A nanobody against an ImpA family N-terminal domain

The target is an ImpA family N-terminal domain from a type VI secretion system protein of Enterobacterales. Its site combines a nonpolar helical patch (L49, F52, Y65, I84), neighboring glutamates (E45, E53, E80) and a loop running from L7 to R10 in this sequence: MHDEQILQVRTGGDPRSLPQFTALRDEMNKLTHPACPDIDWKQAEKLSLSLFEINGVELQTGAWYTLARSHLAQVSGLNEGLAILAAVLSYQWAQFWPQPVHARAEILSGLFQRV

The binder is a nanobody, numbered sequentially along its chain, that starts as: QVQLQESGGGLVQAGGSLRLSCAASGGTSRLLNMAWFRQAPGKAREFAAGIGVTTKATDYEDSVKGRFTISRDNAKNTMYLQMNSLKPEDTAVYYCAARGILNFGGPHSEESYDYWGKGTQVTVSS

Co-folded model of the target and the binder:
Amino acid sequence: MHDEQILQVRTGGDPRSLPQFTALRDEMNKLTHPACPDIDWKQAEKLSLSLFEINGVELQTGAWYTLARSHLAQVSGLNEGLAILAAVLSYQWAQFWPQPVHARAEILSGLFQRV
Amino acid sequence: QVQLQESGGGLVQAGGSLRLSCAASGGTSRLLNMAWFRQAPGKAREFAAGIGVTTKATDYEDSVKGRFTISRDNAKNTMYLQMNSLKPEDTAVYYCAARGILNFGGPHSEESYDYWGKGTQVTVSS
């Protein structure tokens, strides 16, 4: 009975159908925009927290949350975000989105290049 | 650590109303959601209502939907449960609970909640 078993620790599923994820991704696309537009880190934080509430924590939103927190609260924010990522990666590694190893590696590499 | 303190419980006649409050203090900045659970005599503790800290999205157990309203005052860091049209089956100890951002469990399971109040008794007489 797969559908009725609530995971004791829920890692988020695929967030791509959620408008909050679209909005967050659009904001984070500014990181590679040649015009270097200003990023609204408070909005990125808020969208990330909203996704955690309605979808659960998954690796991409967790990484974007970590980046936003590092910009808003420097080392203290980075430590908070890294703790969330460590928990996701330590618990139910096989379950969280995205599943492909290369996608996970790209997310983590992108985060560490920017913190 | 987050500390939760319930108040507002008591004895009320069937059809009556009560408003429960839960004040949160200490280390509260990274909560994901808060909820009310209740435990009737001889029964397991069960989810009654929940509210997201950021989105304010609400969720209700079917037996209380339409009668109970959960809300949160961010400035006071206080969650409320307005209970209307109370029935004797609503008699229970009501617990305030909060889920931290590091707890990945589902919002209806008590195992997903890191912080708990001591509970407040609600008794609905017929």
């Amino acid at each position: 009975m797969h559908d009725e078993q609530i995971l004791q620790v829920r890692t988020g599923g695929d967030p791509r159908s959620l408008p909050q994820f679209t909005a967050l991704r659009d904001e984070m696309n500014k990181l590679t925009h040649p015009a270097c537009p200003d990023i609204d880190w408070k909005q990125a934080e808020k969208l990330s927290l909203s996704l955690f509430e309605i979808n659960g924590v998954e690796l991409q939103t967790g990484a974007w949350y970590t980046l936003a927190r590092s910009h808003l609260a420097q080392v203290s924010g980075l430590n908070e975000g890294l703790a969330i990522l460590a928990a996701v990666l330590s618990y139910q590694w096989a379950q969280f989105w995205p599943q492909p190893v290369h996608a996970r590696a790209e997310i983590l590499s992108g985060l560490f290049q920017r913190v | 650590q987050v500390q939760l303190q319930e108040s507002g419980g008591g004895l009320v006649q069937a059809g009556g109303s009560l408003r429960l409050s839960c004040a949160a203090s200490g280390g509260t900045s990274r909560l994901l959601n808060m909820a009310w659970f209740r435990q009737a005599p001889g029964k397991a503790r069960e989810f009654a209502a929940g509210i997201g800290v950021t989105t304010k999205a609400t969720d209700y157990e079917d037996s209380v939907k339409g009668r109970f309203t959960i809300s949160r005052d961010n400035a006071k860091n206080t969650m409320y449960l307005q209970m209307n049209s109370l029935k004797p089956e609503d008699t229970a100890v009501y617990y305030c609970a909060a889920r931290g951002i590091l707890n990945f469990g589902g919002p209806h399971s008590e195992e997903s909640y890191d912080y708990w109040g001591k509970g407040t008794q609600v008794t609905v007489s017929s």

In the binder's CDR1, R30 forms salt bridges with target E45 and E80, and L32 rests on target F52 and E53. In CDR2, V53, T54 and T55 hydrogen-bond to target E53, while I101, L102 and F104 of CDR3 cover nonpolar surface. Each trial is compared with the template, the best design so far. Every structure and every effect on binding described here comes from computation, not experiment.

Trial 1 changes CDR3. After H108→T + D114→A, the predicted affinity for the target is higher. Neither position makes a lasting target contact before or after, so the effect is probably indirect. The pose shifts: binder R99 gains a hydrogen bond to the backbone of target E53, binder I101 reaches target L49, and binder R30 stops packing against target E80. Both substitutions enter the template.

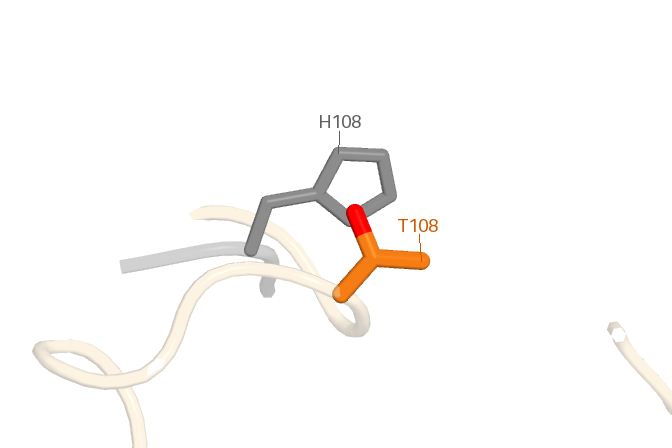
H108→T, with no target residue near enough to draw; close-ups show old side chains in gray, new ones in orange and target residues in blue. The close-ups each come from a single predicted structure, whose polar contacts are dashed; some don't hold up in repeat predictions, and the text doesn't count them.

In trial 2, binding under R30→K + G52→D is predicted to be severely impaired, and no reliable pose emerges. In the template, binder R30 pairs with target E45, and binder G52 grazes target E53. Lysine keeps the charge but lacks arginine's broad hydrogen-bonding group, while aspartate may bring a negative charge too near E53. Either could be responsible.

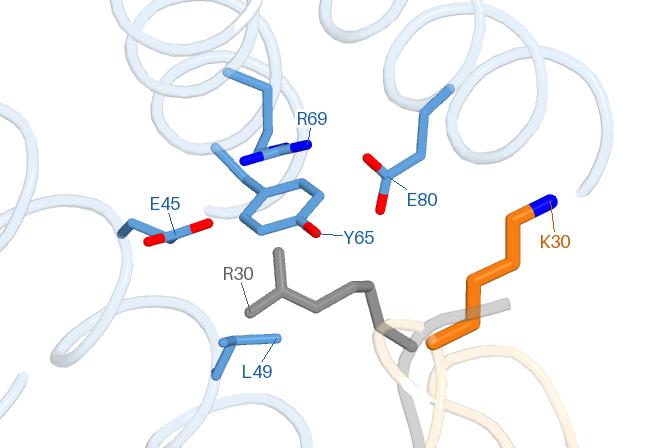
R30→K, overlaid on the template pose, with target E45, R69 and E80.

With T55→H + R99→S + G105→Y + E111→Y in trial 3, the modelled association deteriorates sharply, leaving no dependable pose. Binder T55 and R99 both hydrogen-bond to target E53 in the template, and a bulky ring and a short serine may be unable to reproduce those bonds. The tyrosines add bulk where binder G105 only brushes target T11 and binder E111 has no steady partner. The template stays.

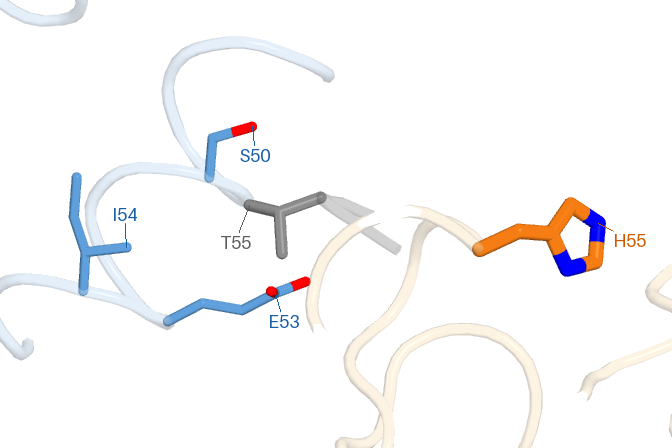
T55→H, overlaid on the template pose, with target S50, E53 and I54.

After N33→E + V53→Y + T54→K + R99→N in trial 4, the computed affinity is much lower, and the binder cannot be placed with confidence. All four original residues touch target E53, though N33 only lightly. Lysine might seem a good partner for a glutamate, but it removes the hydroxyl of binder T54, which fits closely against target L49 and S50. The new glutamate at 33 could also repel E53.

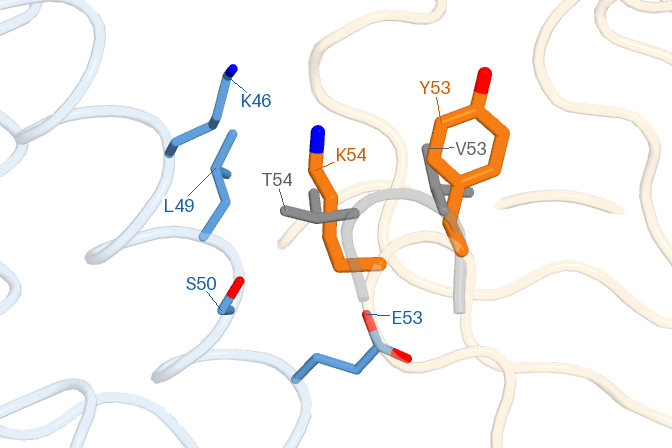
T54→K and V53→Y with target K46, L49, S50 and E53.

In trial 5, predicted binding under T54→Y + R99→N + I101→T + L102→W is greatly weakened, with no trustworthy pose. Besides disturbing partners of target E53, this set alters the nonpolar core, where binder I101 lies against target L49, F52, Y65 and I84, and binder L102 against I84. Threonine is smaller and more polar than isoleucine, and tryptophan may be too large, but their effects cannot be separated.

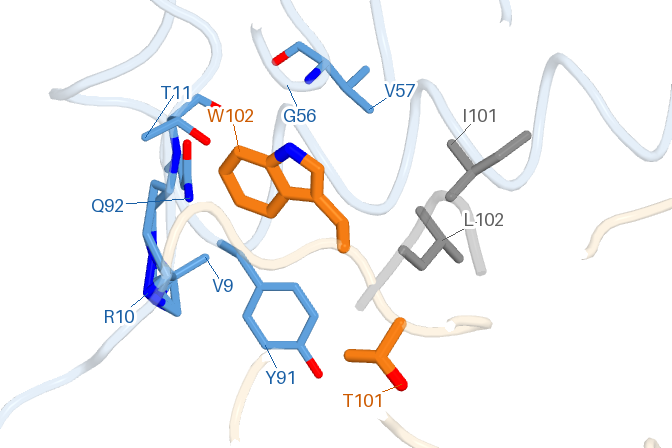
L102→W and I101→T, overlaid on the template pose, with target V9, R10, V57 and Y91.

With L32→F + G52→K in trial 6, the modelled association falls off steeply and the pose is unresolved. Binder L32 fits against target F52 and E53, where a rigid ring may not be accommodated. Binder G52 has now been replaced by both an acid and a base in losing variants. This suggests a shortage of room beside E53, although neither trial changes the glycine alone.

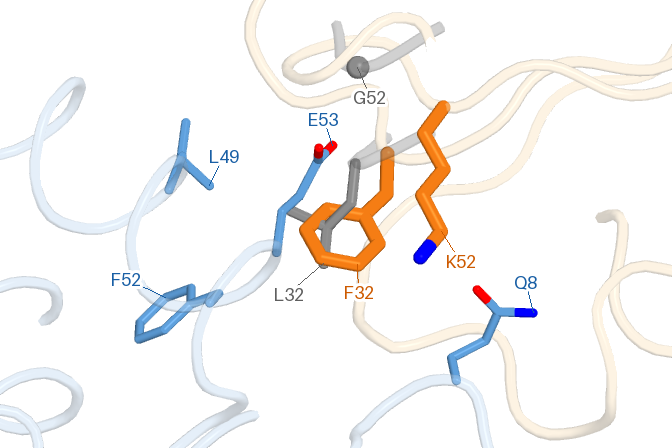
L32→F and G52→K with target Q8, L49, F52 and E53.

After T55→S + A57→R + N103→G + F104→D in trial 7, the predicted affinity is higher. Binder S55 keeps threonine's hydrogen bonds to target E53 while giving up its packing, and binder R57 reaches target I54, which alanine did not. Binder G103 makes a new backbone-to-backbone hydrogen bond with target Q8, perhaps helped by glycine's flexibility. Position 104 trades nonpolar contacts with target V57, V88 and Y91 for packing on Q8.

Elsewhere, binder L32 gains target L49 as binder T54 leaves it. Binder R30 loses its salt bridge to target E45 and lies against target R69, now pairing with target E80. Binder R99 loses its bond to target E53 and approaches the like-charged target R10. The gain belongs to the set as a whole, and all four substitutions join the template.

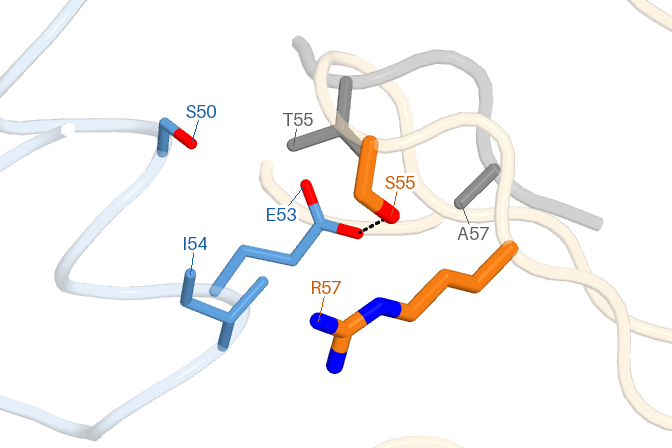
T55→S and A57→R with target S50, E53 and I54.

In trial 8, binding under R30→E + N33→D + S55→N + G103→S is predicted to be badly impaired, and no convincing pose is found. Reversing the charge of binder R30 might suit target R69, but it sacrifices the salt bridge to target E80. The aspartate adds an acid near target E53, and the other substitutions alter the binder's links to E53 and Q8.

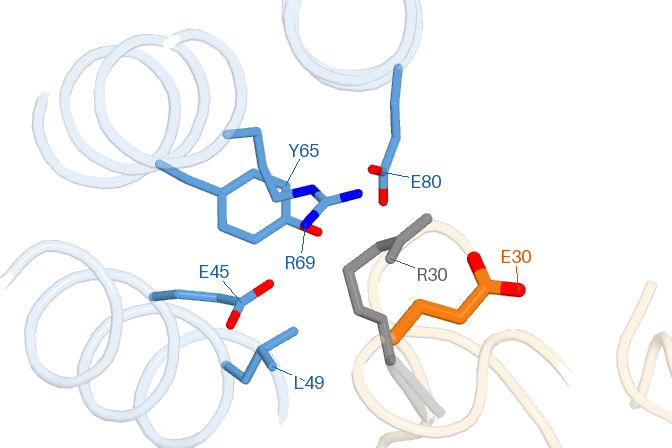
R30→E, overlaid on the template pose, with target E45, R69 and E80.

With R30→L + L32→M + R57→K + D104→Y in trial 9, the computed association is far poorer and the pose uncertain. Leucine could preserve the packing of binder R30 on target L49, but cannot pair with target E80. The other substitutions reshape contacts with target F52, I54 and Q8, so the lost charge is only one candidate cause.

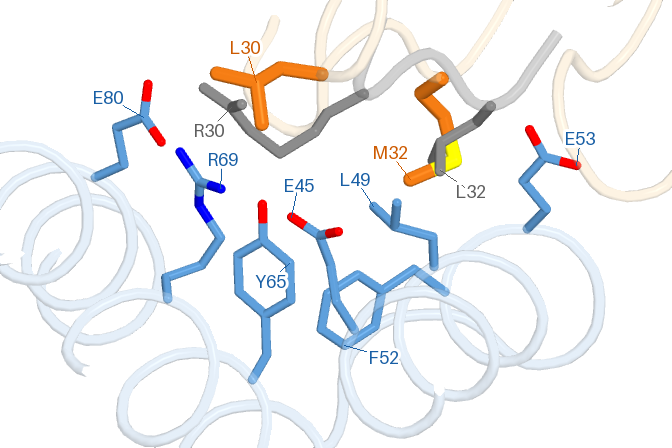
R30→L and L32→M with target L49, F52, E53 and E80.

After R30→L + I101→R in trial 10, the expected affinity is much lower, again without a reliable pose. An arginine at 101 might in principle take over the pairing with target E80. However, it replaces the isoleucine that fills the patch around target F52 and I84, and burying a charge there is likely to be costly.

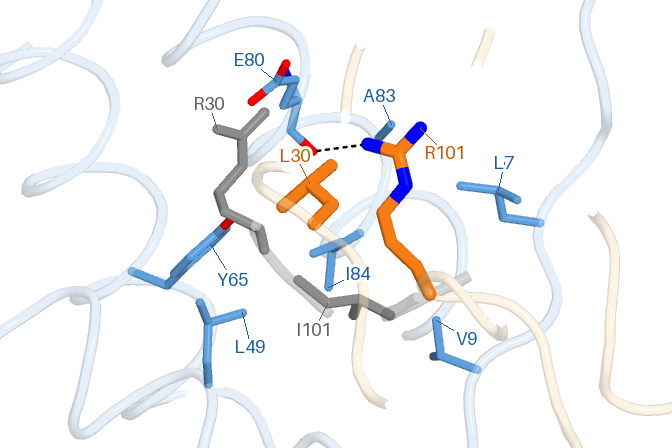
R30→L and I101→R with target L49, Y65, E80 and I84.

In trial 11, predicted binding under R57→A + D104→F, which restores two starting residues, is strongly impaired. Binder A57 loses the contact with target I54, and binder T54 loses a hydrogen bond to target E53. Binder F104 touches target Q8 and Y91 without regaining V57 or V88. Phenylalanine and alanine served in earlier templates, so their value apparently depends on the surrounding residues.

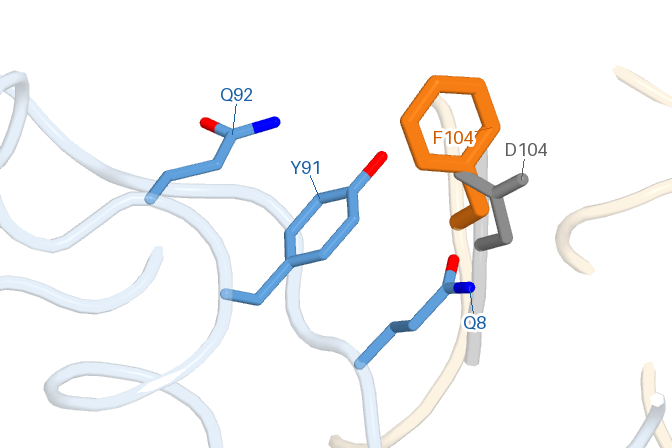
D104→F with target Q8, Y91 and Q92.

With T54→N + S55→D in trial 12, the modelled association deteriorates. Both binder hydroxyls are gone, along with these residues' hydrogen bonds to target E53. Binder N54 bonds instead to target S50 and the backbone of K46, while binder D55, plausibly repelled by E53, has no lasting contact. Binder R30 moves its salt bridge from target E80 to E45. The new contacts seem not to make up for those lost.

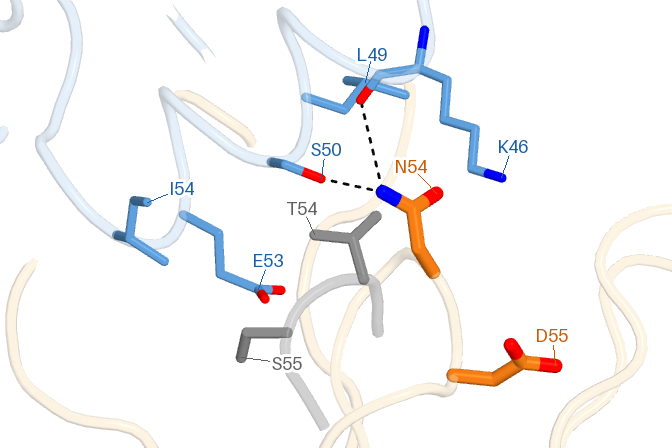
T54→N and S55→D with target K46, S50 and E53.

After I101→L + L102→F + G103→V + D104→G in trial 13, the predicted affinity is lower. Yet CDR3 touches more of the target: L101 adds target E80, F102 adds target L7, V9 and A83, and V103 bonds through its backbone to target R10 as well as Q8. Binder G104 only skims that loop. Meanwhile, binder T54 and S55 each lose hydrogen bonding to target E53, suggesting that the wider CDR3 contact comes at the expense of CDR2.

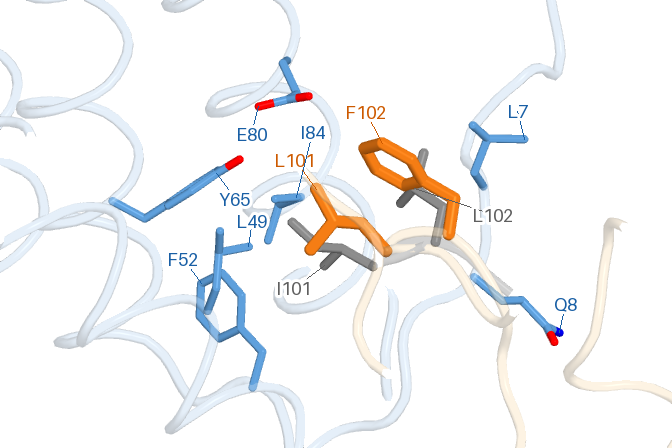
I101→L and L102→F with target L7, F52, Y65, E80 and I84.

In trial 14, binding under D104→S + S112→A is predicted to be improved. Binder S104 touches target Q8 more lightly than aspartate did, and position 112 has no steady contact in either form. The contacts do not explain the gain, though shedding a charge at the interface edge could help. Both substitutions are carried into the template.

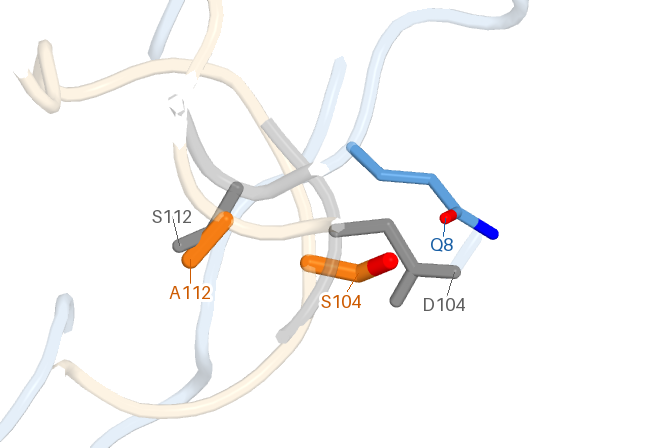
D104→S and S112→A with target Q8.

With R30→G + L32→F + S55→Q + G103→E in trial 15, the computed association worsens greatly, and no credible pose remains. Glycine removes the packing of binder R30 and its salt bridge to target E80. Larger side chains replace binder L32 at target F52, binder S55 at target E53, and binder G103, whose backbone bonds to target Q8 and R10 in the template.

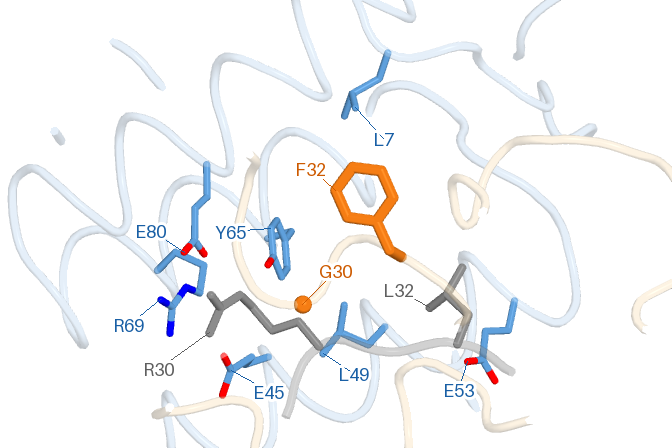
R30→G and L32→F with target E45, L49, E53 and E80.

The best design is that of trial 14, which has a confidently modelled interface and is predicted to bind far better than the starting nanobody. It carries T55→S + A57→R + N103→G + F104→S + H108→T + S112→A + D114→A: QVQLQESGGGLVQAGGSLRLSCAASGGTSRLLNMAWFRQAPGKAREFAAGIGVTSKRTDYEDSVKGRFTISRDNAKNTMYLQMNSLKPEDTAVYYCAARGILGSGGPTSEEAYAYWGKGTQVTVSS

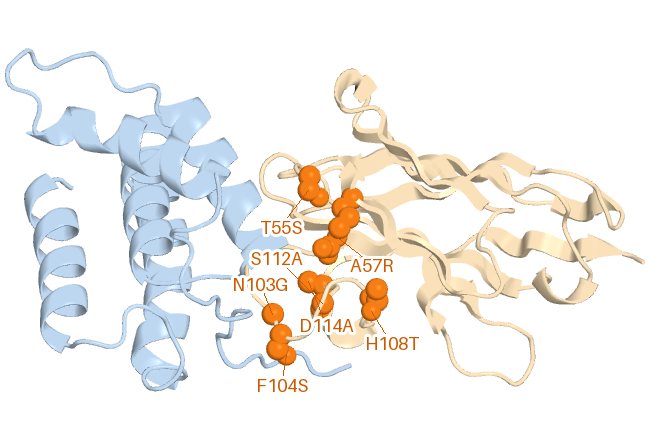
The final complex, with the target in pale blue, the binder in pale orange and side chains that differ from the start as orange spheres.

The predictions favor a binder with aliphatic residues (L32, I101, L102) over the target's L49, F52, Y65 and I84 patch, and small hydroxyl residues at 54 and 55 that hydrogen-bond to target E53. They favor arginine at binder 30, paired with target E80 despite the nearby R69. Glycine at 103 and serine at 104 suit the backbone pairing with target Q8 and R10, and arginine at 57 accompanies them in the best design.

The predictions disfavor replacing binder R30, crowding position 52, placing acids or bulky groups beside target E53, putting polar or charged residues at 101, and widening CDR3 contacts while loosening the hold on E53. Because every trial combines substitutions, these preferences are inferences from groups of changes, and none is established for a single residue.